Engineer: The surface this minibinder covers runs along the helices and neighbouring strand near the target's N-terminus, where hydrophobic side chains lie among lysines and arginine. The target is RelE, the mRNA-degrading endonuclease of a Phyllobacterium RelBE toxin-antitoxin system.

Target sequence: MIELDYTTRFKKSLSKLSSDQQLLVRNALKLFVGEPHHQDLDFKKRSGSKYYTIRADIRLRIAMTKVGDRFYLLELTGNHDDINSLDRQKR

Starting binder, 87 residues: MTKFEKLKEESKEELKAFKEELREMKNFSTAKFFAEMFIDDLKTRFLEFRKENPKEGISVDEVIKVVRELKDELYAFLEKLIKEAKQ

A model of the two together, with the target as the first chain:
């Protein structure tokens, strides 16, 4: 079973979402913990990046880093542009 | 029943179901993580309700009170689960 923790940046990005969007994020994370390869999550490592992503909704993603064998650190939630800005800072 | 009382009742039912989800989690750090997310969601929900329903006359203090009551109930439940696991 996957373990999760989060950064201050993730918590701030989550708090900016509506209650409906926060529910979508929470449900995606519940699914990820139990079934990380579930097709709806589209769990993958971004090409050329340390970041992994899952889909919470068609326009809502969660970025994370792998910090252990079954341990992920949540870094940011937001739209595609928000996630892309993380990669630009590292490239 | 007022709209606010209905929201409180719905949130209490959601908390009841969520407690059962927490009971099935085998890792305390994971349960604590989701409990914190659940409370953040409740805060957002009640603040949005207040903004969207100004005629209800709900103060920020009333929002803080109800969210704190639900939070205290949830964390008391977590403490109970921890004590049961030590036995």
């Amino acid at each position: 079973m996957i373990e999760l923790d989060y950064t201050t940046r993730f918590k701030k990005s989550l708090s900016k979402l509506s209650s409906d969007q926060q529910l979508l994020v929470r449900n995606a994370l519940k699914l990820f913990v139990g079934e990380p390869h579930h097709q709806d999550l589209d769990f993958k490592k971004r090409s050329g990046s340390k970041y992994y992503t899952i889909r919470a909704d068609i326009r809502l993603r969660i970025a994370m880093t792998k910090v252990g064998d079954r341990f992920y650190l949540l870094e940011l939630t937001g739209n595609h542009d928000d996630i892309n800005s993380l990669d630009r800072q590292k490239r | 029943m007022t709209k606010f009382e209905k929201l409180k009742e719905e949130s209490k039912e959601e908390l009841k179901a969520f407690k059962e989800e927490l009971r099935e989690m085998k890792n305390f750090s994971t349960a604590k993580f989701f409990a914190e997310m659940f409370i953040d969601d409740l805060k957002t929900r009640f603040l949005e309700f207040r903004k969207e329903n100004p005629k209800e006359g709900i103060s920020v203090d009333e929002v803080i009170k109800v969210v704190r009551e639900l939070k205290d109930e949830l964390y008391a439940f977590l403490e109970k689960l921890i004590k049961e696991a030590k036995q």

Analyst: The structures and binding effects here are all computed estimates, and only experiments could confirm them. Each candidate is compared with the template, meaning the best design so far, and every substitution is in the binder.

Engineer: What does E to Q at position 24 do? E24, in helix 1, has no steady target contact.

Analyst: It is predicted to be neutral. Q24 finds no partner either, so this charge probably matters little. The starting design remains the template until a candidate ranks higher.

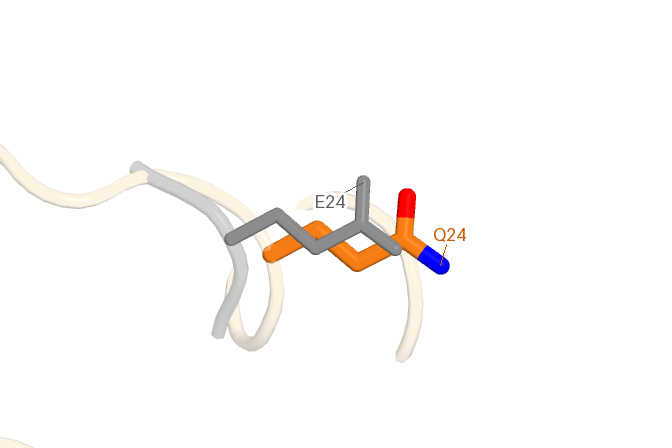
E to Q at position 24, old side chain gray and new orange; target residues, blue in close-ups, are too distant to appear. In every panel, a dashed line is a polar contact in that particular model; the text goes by what most predictions agree on, which may be fewer bonds.

Engineer: And E to T at position 48? In helix 2, E48 touches target S18 and hydrogen bonds to the S19 backbone.

Analyst: That is expected to hurt. The binder cannot be placed reliably, but threonine may be too short to reach that backbone.

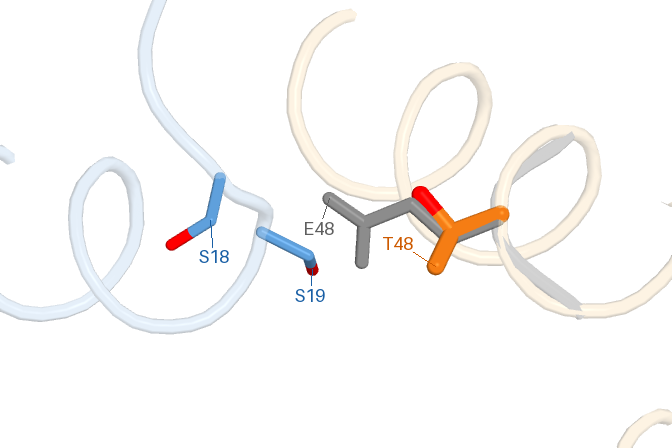
E to T at position 48, overlaid on the template's pose beside target S18 and S19.

Engineer: What about F to R at position 34? This helix 2 ring lies against target R26, L29, K30 and V33.

Analyst: It is predicted to destabilize the complex greatly, leaving no dependable pose. Arginine would plausibly sacrifice hydrophobic contact while bringing positive charge beside target R26 and K30.

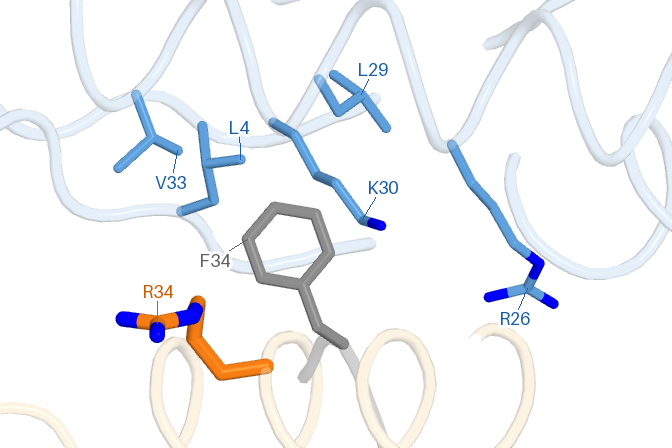
F to R at position 34, with target L4, R26, L29, K30 and V33.

Engineer: Suppose we combine N to G at position 27, R to F at 45 and E to I at 48. Loop residue N27 hydrogen bonds to target E3, R45 sits near the like-charged target R26, and E48 meets target S18 and S19.

Analyst: The candidate ranks lower, and its placement is uncertain. Losing the polar side chains at 27 and 48 may outweigh any relief from repulsion, though the effects cannot be separated.

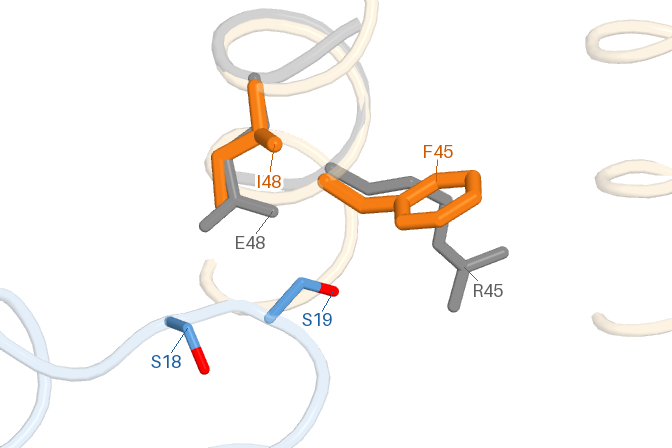
E to I at position 48 and R to F at 45, overlaid on the template's pose near target S18 and S19.

Engineer: How about F to L at position 28, V to I at 60 and E to D at 79? The first is in helix 2, the others in helix 3, and none steadily touches the target.

Analyst: Together they are predicted to be neutral. The replacements are conservative and also stay out of the interface, which probably explains it.

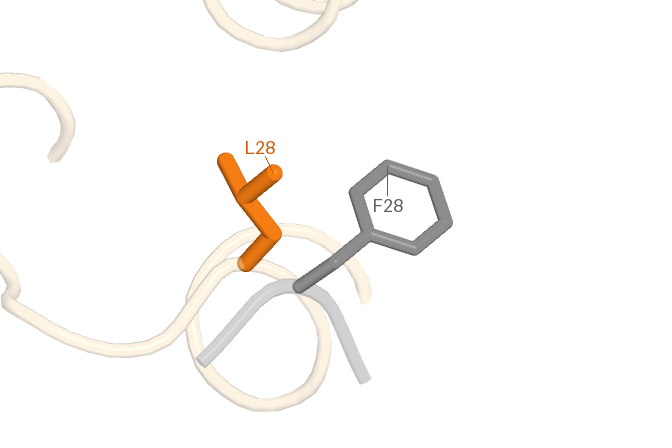
F to L at position 28, with no target residue near enough to draw.

Engineer: What if E48, with its hydrogen bond to the target S19 backbone, undergoes an E to Q substitution?

Analyst: That is predicted to be deleterious. No trustworthy pose emerges, but glutamine has about the same reach, suggesting that glutamate's charge matters too. Negative charge often suits the start of a helix, where target S19 sits.

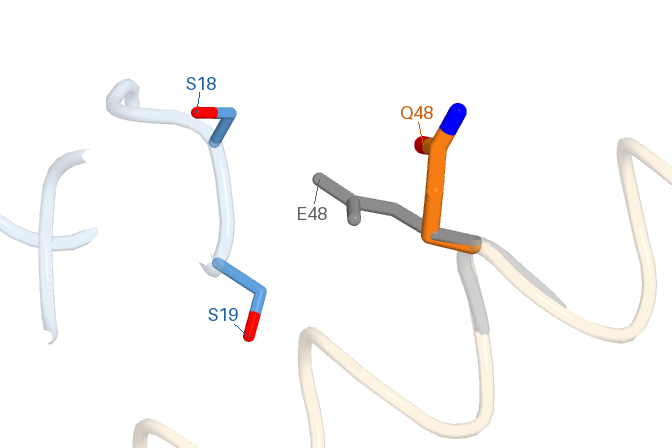
E to Q at position 48, overlaid on the template's pose beside target S18 and S19.

Engineer: And M to W at position 37? From the middle of helix 2, M37 nestles against target L14, R26 and L29.

Analyst: It ranks lower. The new contacts are unclear, but a large, rigid ring may not fit the space methionine occupies.

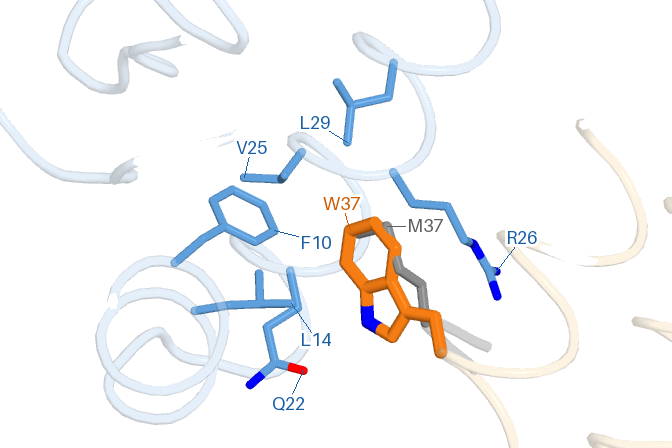
M to W at position 37, among target F10, L14, Q22, V25, R26 and L29.

Engineer: What happens with T to G at position 44? T44, in helix 2, touches target S19 and hydrogen bonds to Q22.

Analyst: The substitution is expected to hurt, and the binding geometry becomes uncertain. Glycine has no side chain to make those contacts and may also loosen the helix.

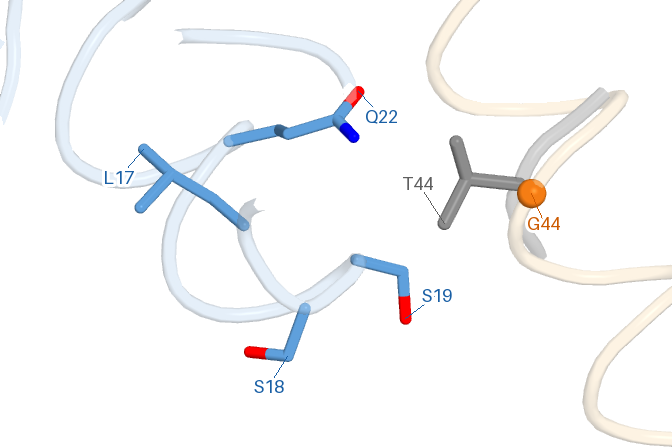
T to G at position 44, with target L17, S18, S19 and Q22.

Engineer: Consider N to S at position 27, S to R at 29 and F to T at 33, around the start of helix 2. N27 hydrogen bonds to target E3, S29 has no steady partner, and F33 rests on target L4, Y6, L29 and L74.

Analyst: This candidate ranks far higher and becomes the template. S27 keeps the bond to target E3, while R29 forms a salt bridge with E3 and lies along target L4, D5 and F71. T33 touches target L4 and Y6, and both it and binder T30 hydrogen bond to the L4 backbone. Binder F34 also reaches L4, and E36 trades its hydrogen bond to target Y6 for packing. Better polar pairing with the strand's edge is a likely reason, but no single substitution can take the credit.

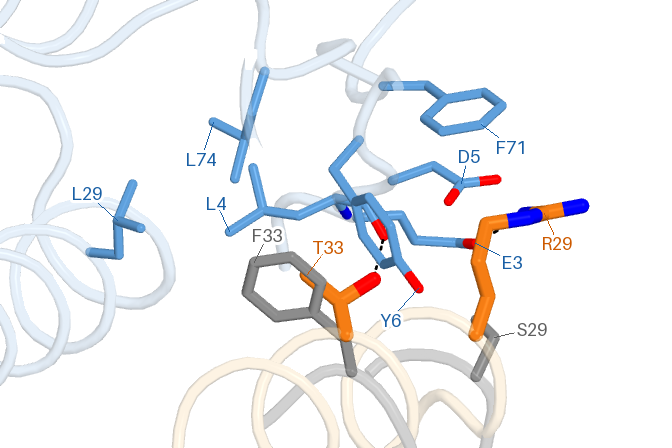
F to T at position 33 and S to R at 29, with target E3, L4, D5, Y6, L29, F71 and L74.

Engineer: What about R to F at position 29, E to Q at 36 and E to D at 48? R29 pairs with target E3, E36 touches target Y6 and pairs with K11, and E48 bonds to the target S19 backbone.

Analyst: The set is predicted to be strongly deleterious. F29 still covers target L4, D5 and F71, and Q36 hydrogen bonds to target Y6, but their salt bridges are gone, and D48 makes no lasting contact. The lost charged interactions probably account for the drop collectively.

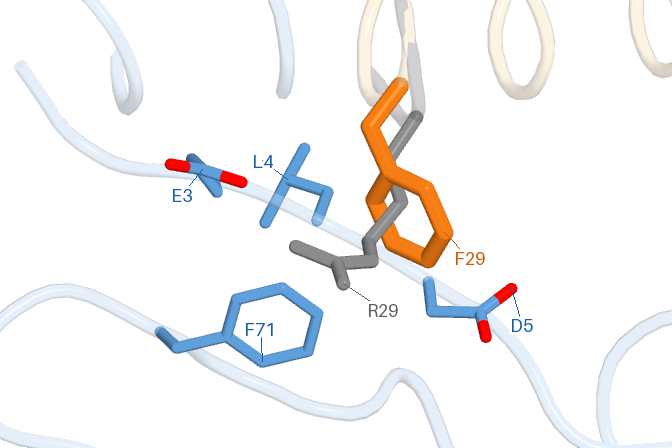
R to F at position 29, with target E3, L4, D5 and F71.

Engineer: And S to E at position 27, R to L at 29 and E to K at 36? S27 and R29 both engage target E3, while E36 meets target Y6 and K11.

Analyst: That ranks far lower, with no reliable placement. Repulsion is a reasonable guess, since E27 would face target E3 and K36 would face target K11. Leucine also cannot replace arginine's salt bridge.

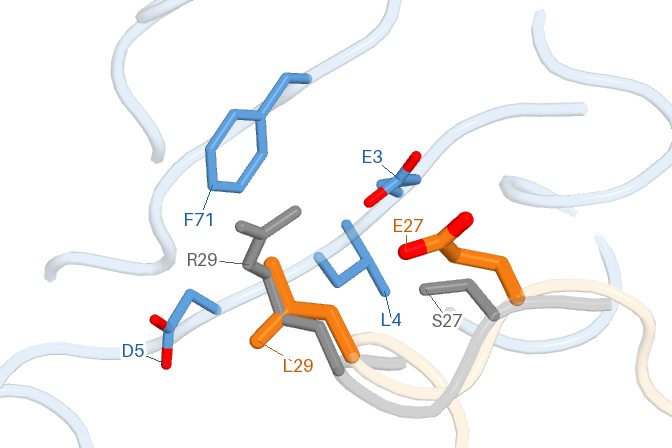
R to L at position 29 and S to E at 27, overlaid on the template's pose near target E3, L4, D5 and F71.

Engineer: How does E to P at position 48 fare, given E48's bond to the target S19 backbone?

Analyst: It is predicted to destabilize the complex. P48 has no steady partner. Target S19 loses its packing with binder T44 and gains contacts from D41 and R45, with R45 also nearing the positive target R26. Proline probably costs both the hydrogen bond and some helical regularity.

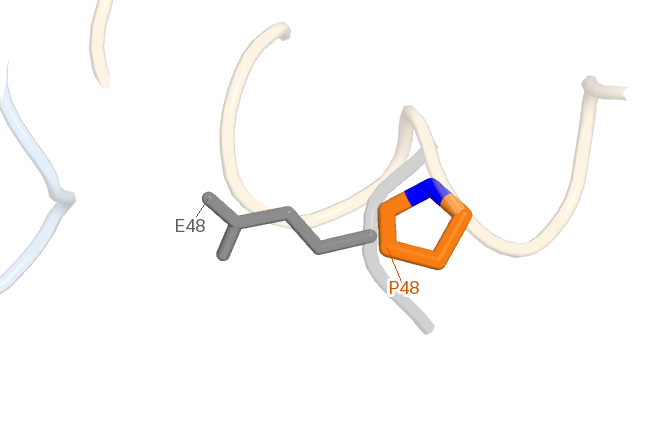
E to P at position 48, with the template overlaid on the new pose and no target residue near enough to draw.

Engineer: What of M to I at position 37? In this template, M37 contacts target F10, L14, R26 and L29.

Analyst: The prediction is neutral, so M37 stays. I37 keeps those partners except L29. Binder F38 now leans on target R26 as D41 stops doing so, and D40 reaches target L14. A medium-sized hydrophobic side chain seems sufficient.

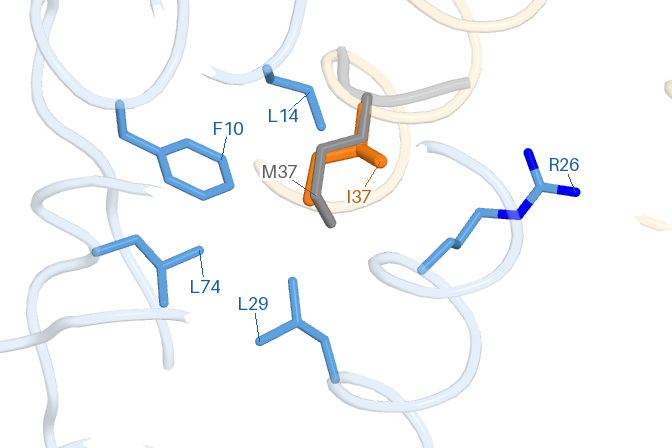
M to I at position 37, with target F10, L14, R26, L29 and L74.

Engineer: And D to E at position 41? D41, in helix 2, hydrogen bonds to target S19, touches Q22 and R26, and forms a salt bridge with the latter. Its backbone also bonds to Q22.

Analyst: This is expected to help, and it is carried forward. E41 keeps the salt bridge and backbone bond, gives up target S19 and reaches L23. Elsewhere, binder F18 meets target R26, M37 meets target V25, and E48 adds a hydrogen bond to target S19. The extra length may let the helix settle more comfortably while preserving the charge pair.

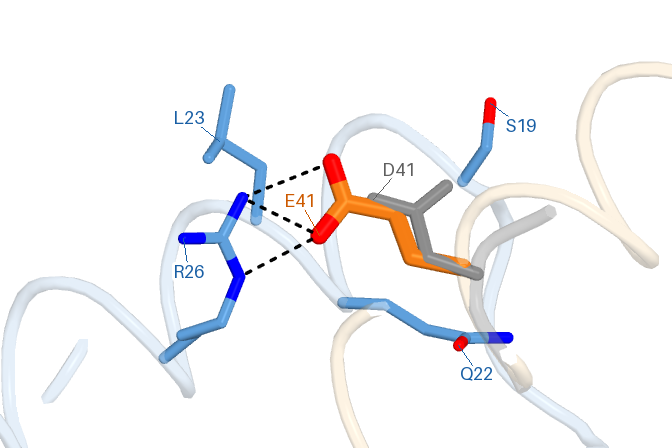
D to E at position 41, with target S19, Q22, L23 and R26.

Engineer: Take E to R at position 21, M to A at 37 and R to V at 45. E21, in helix 1, pairs with target K30, M37 fills the patch around target L14 and V25, and R45 only grazes target S19.

Analyst: They are expected to hurt considerably, and the pose is unresolved. R21 may repel target K30, and alanine may leave the hydrophobic patch underfilled, though neither effect is isolated.

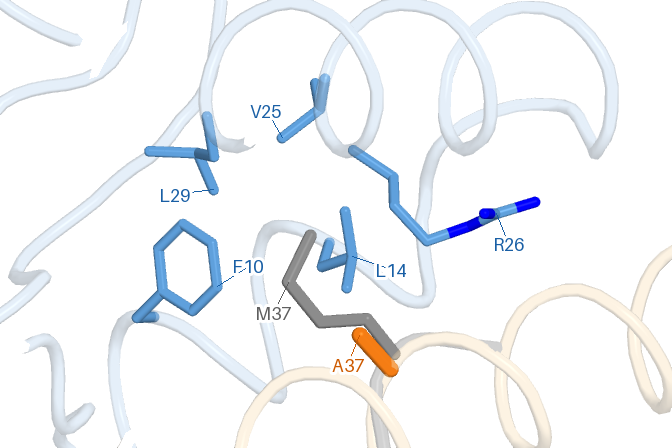
M to A at position 37, overlaid on the template's pose among target F10, L14, V25, R26 and L29.

Engineer: What about K to D at position 26, V to L at 63 and K to H at 71? Loop residue K26 brushes target M1, and the others, in helix 3, have no steady contact.

Analyst: The candidate ranks about level, so the template stands. D26 settles against target M1, and binder E21 against target K30, while L63 and H71 remain uninvolved. Those peripheral contacts apparently add little.

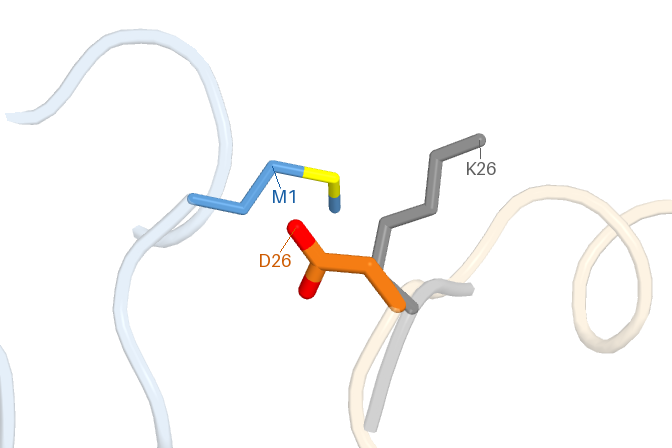
K to D at position 26, beside target M1.

Engineer: And R to L at position 45 alone, where R45 just skims target S19?

Analyst: It is predicted to be neutral and is not kept. L45 rests against S19, but a small polar residue probably offers leucine little to bury.

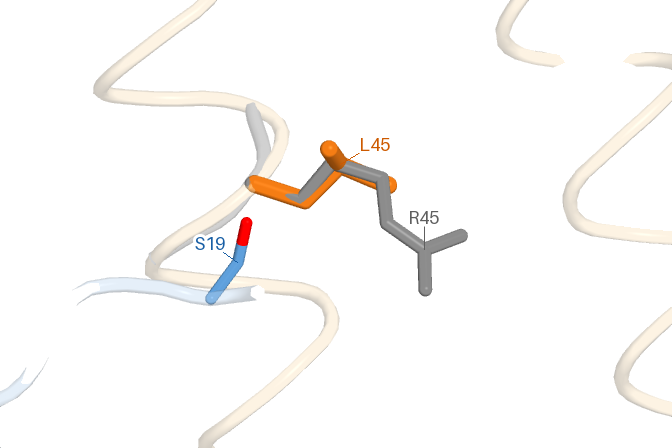
R to L at position 45, beside target S19.

Engineer: Suppose we have D to L at position 40, R to T at 45 and E to H at 48. D40, in helix 2, forms a salt bridge with target K11, while R45 grazes target S19 and E48 hydrogen bonds to it.

Analyst: That ranks about the same, leaving the template unchanged. L40 covers target L14 and S15, T45 hardly reaches S19, and H48 has no steady partner. Binder E21 gains a salt bridge with target R26, while E41 loses target L23 and its backbone bond to Q22. New contacts may offset the lost ones.

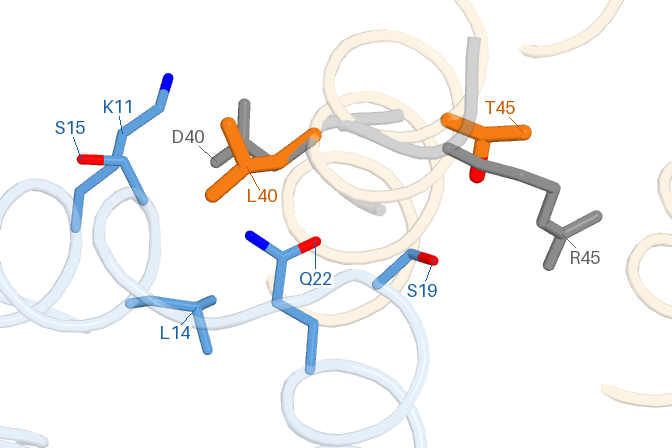
D to L at position 40 and R to T at 45, with target K11, L14, S15, S19 and Q22.

Engineer: How about K to R at position 26, D to I at 40 and E to K at 48? The old residues respectively brush target M1, pair with K11 and hydrogen bond to S19.

Analyst: The combination is predicted to be neutral and is not adopted. Binder R26 and K48 make no lasting contact, while I40 lies against target K11, L14 and S15. Hydrophobic contact at 40 might compensate for the loss at 48, but no candidate changes 40 alone.

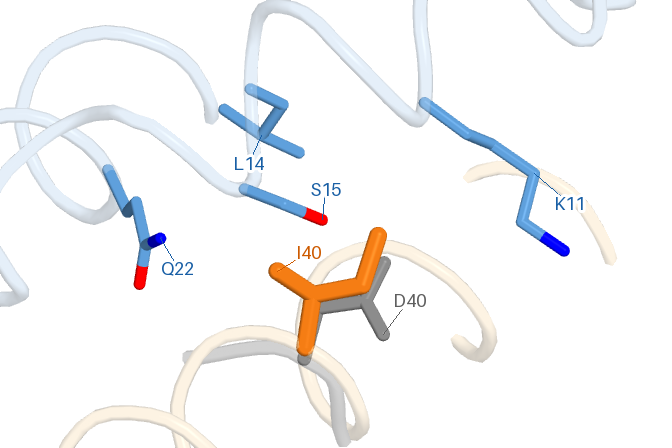
D to I at position 40, with target K11, L14, S15 and Q22.

Engineer: Which design comes out best overall?

Analyst: The one carrying N to S at position 27, S to R at 29, F to T at 33 and D to E at 41. It ranks far higher than the start, and its interface is predicted with confidence.

Final sequence: MTKFEKLKEESKEELKAFKEELREMKSFRTAKTFAEMFIDELKTRFLEFRKENPKEGISVDEVIKVVRELKDELYAFLEKLIKEAKQ

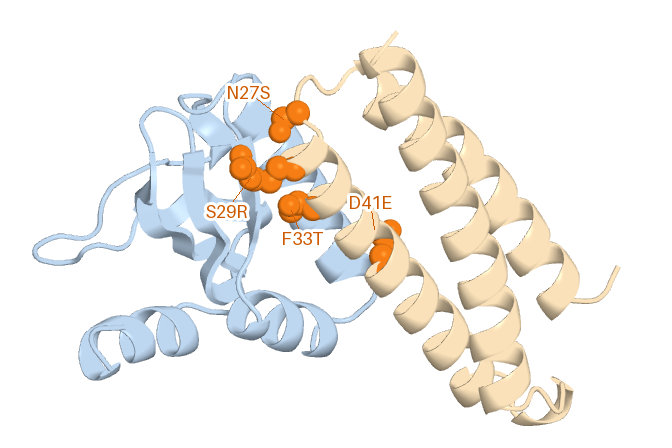
The whole final complex, target pale blue and binder pale orange, with side chains that differ from the start as orange spheres.

Engineer: So what does this target want from a binder?

Analyst: The predictions favor a helix with a hydrophobic centre and polar anchors on either side. At the centre, F34 covers the target patch around L29 and V33, and position 37 suits methionine or isoleucine. Along the target's E3 to Y6 strand, they favor S27, R29 and T33 as a group, supplying a salt bridge and, with T30, hydrogen bonds to the backbone.

Acidic side chains match the target's positive ones: binder E21 with K30, E36 and D40 with K11, and E41 with R26, where glutamate ranks above aspartate. Near target S19 and Q22, the favored partners are T44 and E48. Every lone substitution tried at 48 is expected to hurt, and its replacement is tolerated only in combinations that include a hydrophobic residue at 40. Position 45 appears more permissive.

The predictions argue against arginine at 34, tryptophan at 37, glycine at 44, and combinations that strip the salt bridges at 29 and 36 or set like charges opposite target E3, K11 or K30.